User: I'd like to work through a designed antibody against a barstar (barnase inhibitor) domain-containing protein from Flavobacteriales. Both chains are numbered sequentially from their first residue.
Target: MYKTQIDCSEINSKLDFMRAMDKAFVFPPYFGENWGALSECMRDMYWINDSEIVLEIKESNLLIGKLKFEIIAFFEDLRSYLNRSDNQSETSKHFDFVLID
Starting VH and VL: VH: EVQLVESGGGLVQPGRSLRLSCAASGFTFRGHIMHWVRQAPGKGLEWVSGIFKFGSYSGYADSVKGRFTISRDNAKNSLYLQMNSLRAEDTALYYCAKEIGIPGIPIGAMDVWGQGTMVTVSS VL: DIQMTQSPSSVSASVGDRVTITCRATQGIRNYLAWYQQKPGKAPKLLIYAASTLQSGVPSRFSGSGSGTDFTLTISSLQPEDFATYYCQQLYSLPFTFGGGTKVEIK

Structure prediction before any mutation:
Amino acid sequence: MYKTQIDCSEINSKLDFMRAMDKAFVFPPYFGENWGALSECMRDMYWINDSEIVLEIKESNLLIGKLKFEIIAFFEDLRSYLNRSDNQSETSKHFDFVLID
Amino acid sequence: EVQLVESGGGLVQPGRSLRLSCAASGFTFRGHIMHWVRQAPGKGLEWVSGIFKFGSYSGYADSVKGRFTISRDNAKNSLYLQMNSLRAEDTALYYCAKEIGIPGIPIGAMDVWGQGTMVTVSS
Amino acid sequence: DIQMTQSPSSVSASVGDRVTITCRATQGIRNYLAWYQQKPGKAPKLLIYAASTLQSGVPSRFSGSGSGTDFTLTISSLQPEDFATYYCQQLYSLPFTFGGGTKVEIK
């Protein structure tokens, strides 16, 4: 199991969020700190050997406004994509995220 | 029998457009980063563009930004390069290339290349 | 952008010679470097990836070394079929730039 976390007390912008994710998942050097690059990295996670991935999102109540909506929508879409019923090989990733306040 | 077959090259006037295609077979196309690389006659290799597995992230050489658009159709195992506002300096043999895709290595290299399609931009 | 500088631009050598080609990056690229061989009229062929890992089917006389900014391709004993142009490429960050090439000519 790959278990990691981000702390929303340190996230005030999209760029802060991208950097927090880069630190939590240790993205490849080509990571461009944008939604498209994040989607490519998170839908694949080929550099992570673990098949089960859990992200803890601490202090989630500190996220506000449009940024909160975008982040939560991203993780909900990602979870639905990765955990779909036709993605059941040994190399498939299973993803969940947990809000911890 | 991994194969990449480029098409769509030809002779065009400056300012016109062309669309290159690359048909892939013999491997899981959606699992690989794909690239376009060009080589002007008698010159070296120039990386033109690359597109990541899901098509949501791509990059371009400075010389083609804003004029060229890379895209992929994973259902059709096909890679594309839309080339607009063509210039004489875009004259080259255009190669399609596949990233090697080794687990645990973020980006390896381009292990399979097509034979190229020639684009000539001349008045 | 990361620029890649190859040297020499050309070399003339005899069969059996050791040939060394260098590639330098304008900033650190760890080991995200590939070497390619291209013969006239042919598509490039991958020789080495990750700076030092030999691609399957490539003769063991080819080797790569280096990390960070300075990289070397070595042909330990030049063969007639090694007449070609050699390119390095960084795959560390977009755009994934090539070096200018090194033409190896056999006397």
How does this design sit on the target?

Reply: Mostly through VH. In the model, CDR-H2 runs along a target helix: K53 forms a salt bridge with target D44, F54 lies against target E40 and R43, and Y57 uses its side chain to hydrogen-bond the backbone of target Y30 and G32. CDR-H3 meets target Y30 and Y46 through I107 and P106. VL adds R30, Y32 and Y92, all against target P29. Everything here, poses and effects alike, is what a structure prediction model expects, and real binding may differ.

User: The first mutant carries two VH substitutions, F to Y at position 52 and P to I at position 106. How does it compare with the parent sequence?

Reply: It strongly underperforms in silico, so the parent sequence stays. VH F52 rests on target Y30 and E40, while VH P106 touches target Y46 and hydrogen-bonds it through its backbone. The mutant has no reliable pose, so its new contacts can't be read. The hydroxyl added at position 52 may suit that packed spot poorly, but the pair doesn't show which change does the harm.

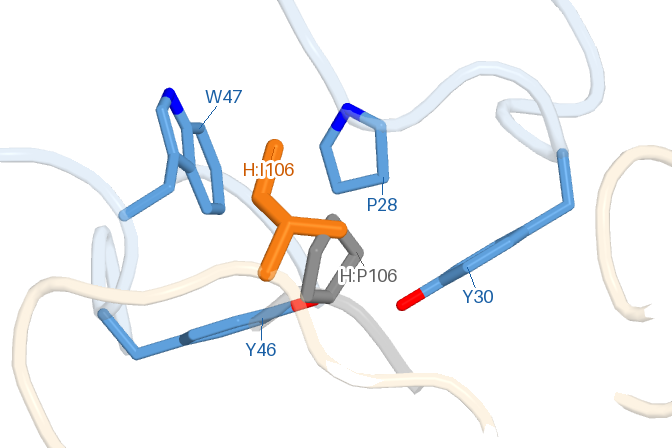
VH P to I at position 106, old side chain gray and new one orange, with target P28, Y30, Y46 and W47 in blue. These views use one predicted model apiece and draw its polar contacts as dashes; the text goes by what most predictions agree on, which may be fewer bonds.

User: From the same parent, take VH Y to F at position 57 with VL Y to K at position 92.

Reply: Computed binding goes down steeply, and the parent is kept. VH Y57 packs on target G36, A37 and E40 besides making its two hydrogen bonds to the target backbone. Phenylalanine keeps the ring but has no hydroxyl, so those bonds are probably lost. VL K92 also replaces an aromatic side chain that lies on target P29. The model places neither new residue with confidence, and the two effects can't be separated.

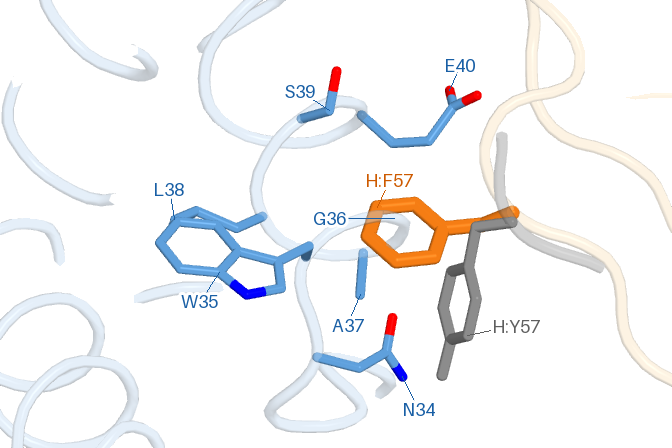
VH Y to F at position 57, shown with target N34, W35, G36, A37, L38, S39 and E40.

User: What about a single substitution, VH K to I at position 53?

Reply: This one is expected to hurt badly, and the parent remains in place. VH K53 packs on target D44 and pairs with its negative charge, and its backbone hydrogen-bonds target E40. Isoleucine has no charge, so it cannot form the salt bridge, a likely reason for the fall. The interface isn't confidently modelled, so the fate of the other contacts is unknown.

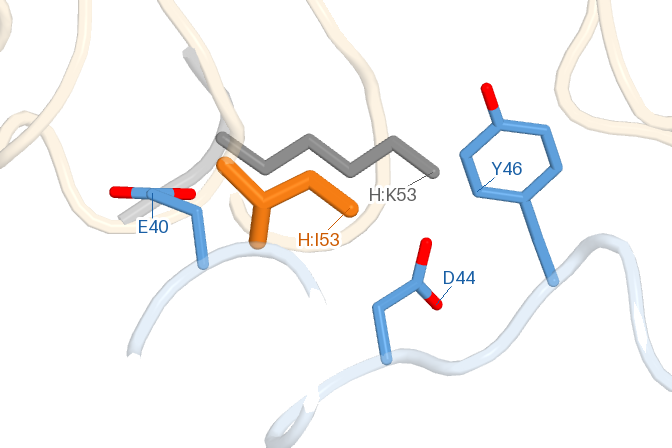
VH K to I at position 53, shown with target E40, D44 and Y46.

User: Next, still on that parent, VH F to R at position 54.

Reply: The mutant is expected to be a much weaker binder, so it isn't carried forward. VH F54 packs on target E40 and R43. Arginine could in principle attract E40, but it also brings a positive charge close to R43, which may be what costs it. Again, no trustworthy pose shows where the new side chain goes.

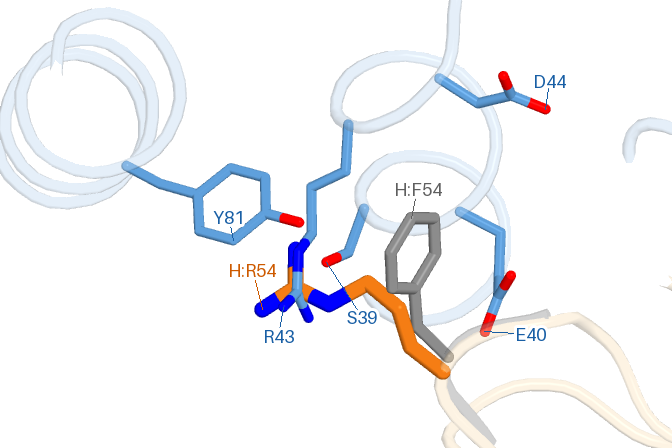
VH F to R at position 54, shown with target S39, E40, R43, D44 and Y81.

User: And a different residue there, VH F to M at position 54, combined with VL Y to R at position 92?

Reply: Predicted affinity falls sharply, and the parent stands. Methionine is still hydrophobic but lacks the flat ring that VH F54 lays on E40 and R43. VL R92 gives up the aromatic contact with target P29. Loss of aromatic surface may matter at either site, though the pair can't say which, and the pose is too uncertain to help.

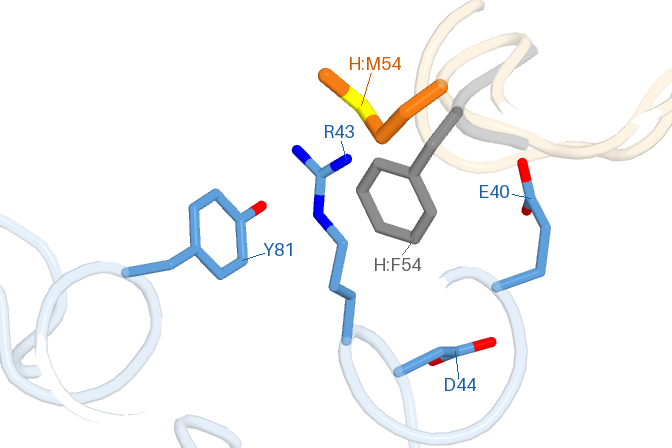
VH F to M at position 54, shown with target E40, R43, D44 and Y81.

User: Now VH G to L at position 108, a CDR-H3 residue with no steady target contact.

Reply: It outperforms the parent in silico by a wide margin and becomes the new parent sequence. VH L108 now packs on target Y30, taking over from neighbouring I107, which lets go of it. VH Y57 also gains packing on target G32, and the backbones of VH G104 and P106 pick up hydrogen bonds to target Y46 and Y30. The likely reason is that leucine supplies hydrophobic surface where glycine had no side chain.

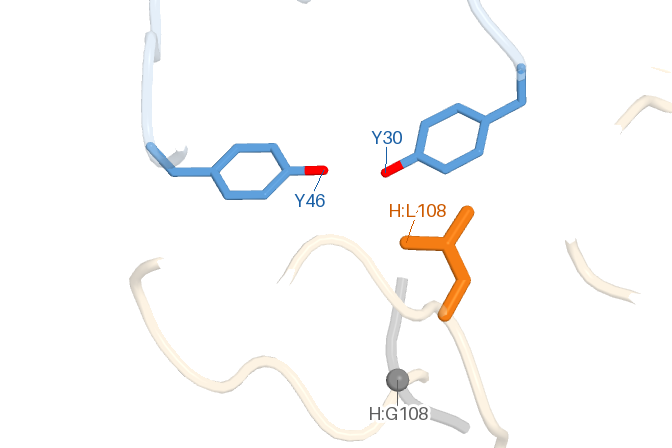
VH G to L at position 108, shown with target Y30 and Y46.

User: On this new parent, try VH G to N at position 55 together with VL S to G at position 93.

Reply: The pair is expected to hurt a great deal, so the L108 parent is retained. VH N55 keeps the backbone hydrogen bond to target E40, and VL position 93 only grazes target Y30 before and after. Elsewhere, VH Y57 loses its packing on G32, VH P106 its backbone bond to Y30, and VL R30 its contact with P29, while VH F54 gains D44. These shifts don't fully account for so large a drop.

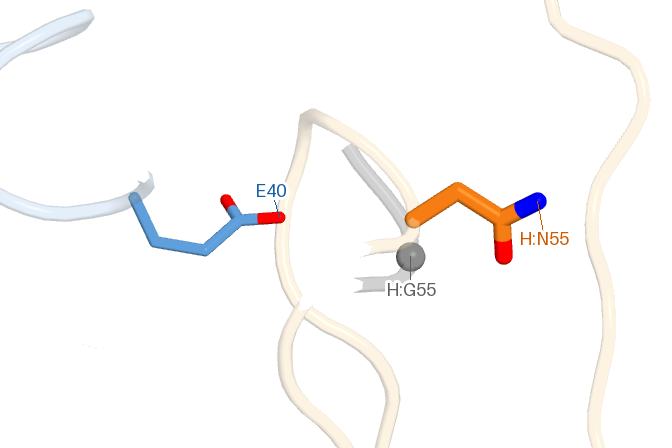
VH G to N at position 55, shown with target E40.

User: Then VH S to M at position 56, paired with VH I to S at position 105.

Reply: Computed binding goes up clearly, and this mutant is the next parent sequence. VH S56 used its side chain to hydrogen-bond target E40 and the backbone of G36. M56 gives those up but spreads over G36, S39, E40 and R43, keeping its own backbone bond to E40. VH position 105 remains at the edge, near Y46 and now W47. The larger hydrophobic side chain at 56 probably helps, though the two substitutions weren't separated.

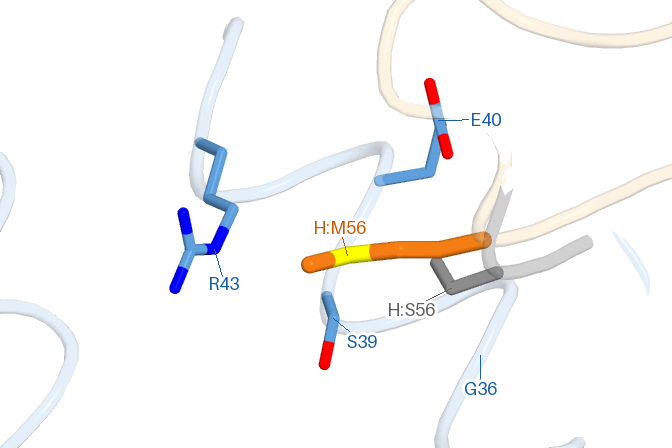
VH S to M at position 56, shown with target G36, S39, E40 and R43.

User: With M56 and S105 in the parent, what does VH Y to V at position 57 do alongside VL Y to V at position 32?

Reply: It strongly underperforms in silico, and the parent is unchanged. VH Y57 hydrogen-bonds the backbone of target Y30 and G32 and packs on F31, A37 and E40; VL Y32 packs on P29 and Y30. Valine is smaller and has no hydroxyl, so it can't replace either tyrosine fully. The model settles on no dependable pose, and the blame can't be divided.

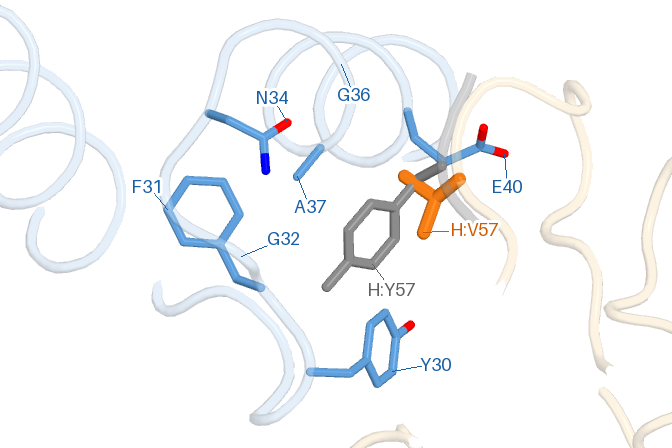
VH Y to V at position 57, shown with target Y30, F31, G32, N34, G36, A37 and E40.

User: Consider VL F to M at position 96 by itself.

Reply: Predicted affinity falls, and the parent holds. VL M96 still packs on target Y30, as F96 does, but VH F52 loses F31, VH F54 loses D44 and VH M56 loses S39. VL R30 regains P29. Swapping an aromatic ring for a flexible chain against Y30 may weaken the packing.

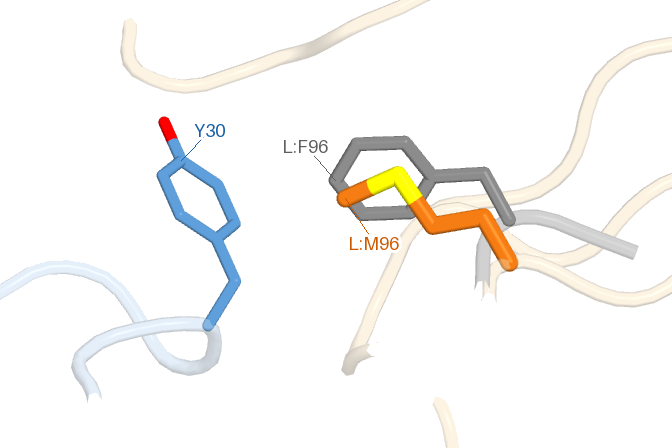
VL F to M at position 96, shown with target Y30.

User: Back in CDR-H3, VH S to G at position 105 plus VH P to I at position 106?

Reply: The mutant is expected to be a weaker binder, so the parent stays. VH P106 packs on target P28 and W47 and bonds Y30 through its backbone; I106 packs on Y46 instead. VH G105 only skims Y46. VH F52, K53 and F54 also lose some packing, on F31 and D44. Isoleucine is hydrophobic, yet here it doesn't make up for the contacts lost, and any share due to G105 is unknown.

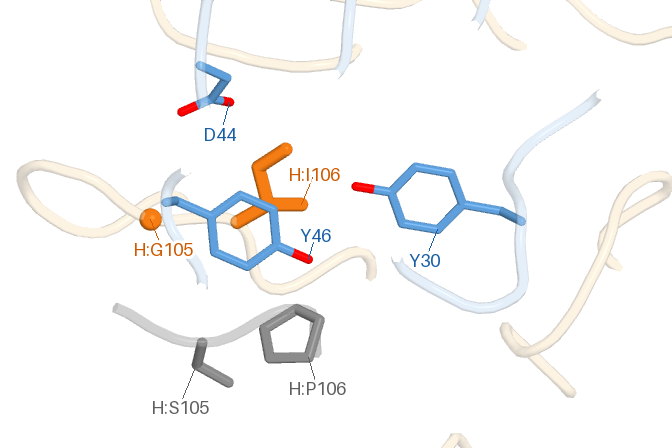
VH S to G at position 105 and P to I at position 106, shown with target Y30, D44 and Y46.

User: Return to VL position 96, this time F to Y alone.

Reply: Computed binding goes down heavily, and the parent is kept. VL Y96 makes only a marginal contact with target Y30, where F96 packs firmly. VH Y57 also loses its hydrogen bond to the backbone of G32 and its packing on F31, which VH F52 loses too. The added polar hydroxyl may not suit this hydrophobic contact.

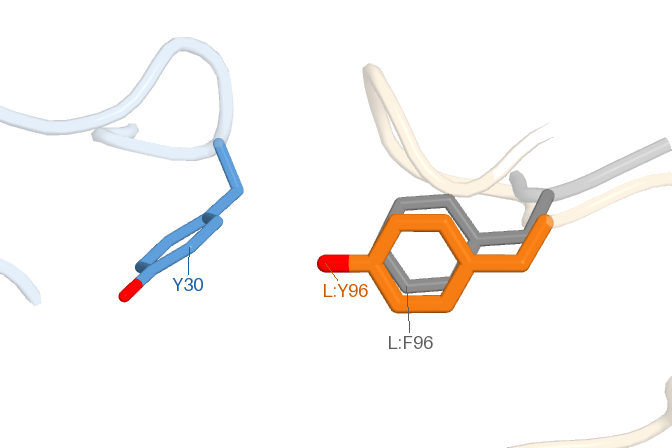
VL F to Y at position 96, shown with target Y30.

User: And VL F to W at position 96, joined by VL Y to L at position 32?

Reply: This pair is expected to hurt, and the parent remains. VL W96 does pack on target Y30, but L32 keeps only P29 where Y32 also reached Y30. VH F52 and Y57 let go of F31, and VH M56 of S39, while VL R30 gains P29. Losing the aromatic ring at 32 could contribute, but the pair leaves that open.

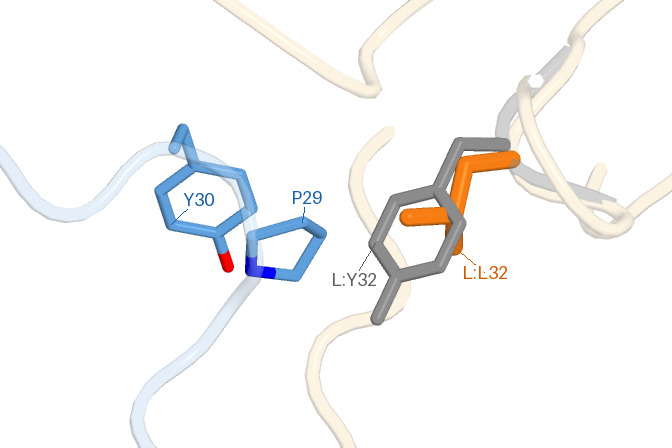
VL Y to L at position 32, shown with target P29 and Y30.

User: Next, two CDR-H3 substitutions: VH G to L at position 104 and VH P to K at position 106.

Reply: The mutant outperforms the parent in silico by a clear step and replaces it. VH K106 hydrogen-bonds the backbone of target V26 with its side chain, packs on F27, P28 and W47, and keeps its backbone bond to Y30. VH L104 packs on N49 but gives up a backbone bond to Y46, and VH Y57 loses its backbone bond to E40. Lysine's long, polar-tipped chain probably accounts for the new reach, though credit for the gain belongs to the pair.

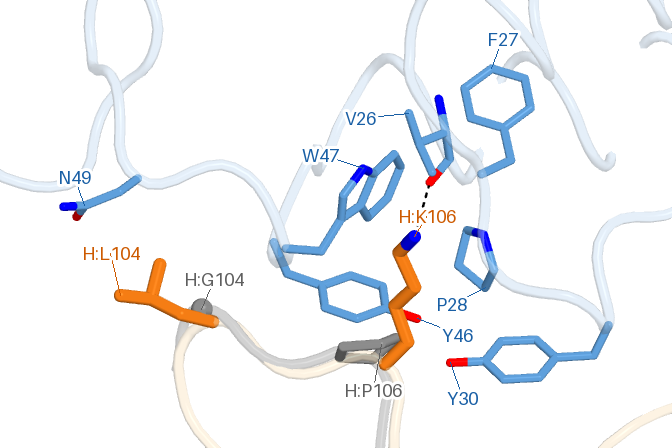
VH G to L at position 104 and P to K at position 106, shown with target V26, F27, P28, Y30, Y46, W47 and N49.

User: On that parent, VL Y to V at both position 32 and position 92?

Reply: Predicted affinity drops severely, so the parent survives. VL V32 has no steady target contact, whereas Y32 packs on P29 and Y30. V92 still packs on P29 and keeps its backbone bond to Y30. VH K106 gains P29 but loses its backbone bond to Y30. The smaller, non-aromatic side chain at 32 is the more visible loss, though both changed together.

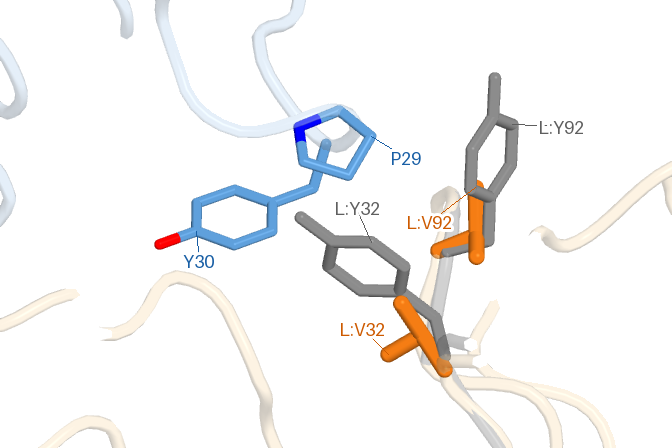
VL Y to V at positions 32 and 92, shown with target P29 and Y30.

User: Which design comes out best, then?

Reply: The parent with VH M56, L104, S105, K106 and L108, its VL unchanged from the start. It is expected to be a far stronger binder than the starting design, and its interface is confidently modelled.
Best design, VH and VL: VH: EVQLVESGGGLVQPGRSLRLSCAASGFTFRGHIMHWVRQAPGKGLEWVSGIFKFGMYSGYADSVKGRFTISRDNAKNSLYLQMNSLRAEDTALYYCAKEIGIPLSKILAMDVWGQGTMVTVSS VL: DIQMTQSPSSVSASVGDRVTITCRATQGIRNYLAWYQQKPGKAPKLLIYAASTLQSGVPSRFSGSGSGTDFTLTISSLQPEDFATYYCQQLYSLPFTFGGGTKVEIK

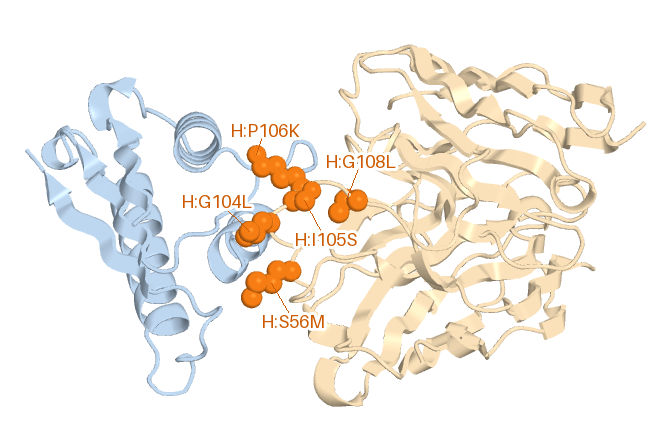
The whole modelled complex, target pale blue and binder pale orange, with the side chains that differ from the start as orange spheres.

User: So what does this target want from a binder?

Reply: Along the helix, the predictions favor a positive charge at VH 53 to meet D44, and isoleucine fails there on its own. They favor phenylalanine at VH 54: arginine alone fails, and methionine fails in a pair. VH 57 is best left as tyrosine, whose side chain bonds the target backbone; phenylalanine and valine both do badly, each in a pair. A broad hydrophobic residue suits VH 56, with some doubt because S105 arrived with it.

Around target Y30, leucine at VH 108 has the clearest support, since it was tested alone. VL 96 favors phenylalanine: methionine and tyrosine each lose alone, and tryptophan loses in a pair. At VH 106, a long side chain that can hydrogen-bond looks better than isoleucine, though every test there was paired. Tyrosine at VL 32 and 92 also looks worth keeping against P29 and Y30, with the same caution.

What to avoid is removing the charge facing D44, placing a positive one at VH 54 near R43, or trading the aromatic residues at these contacts for smaller or more polar ones.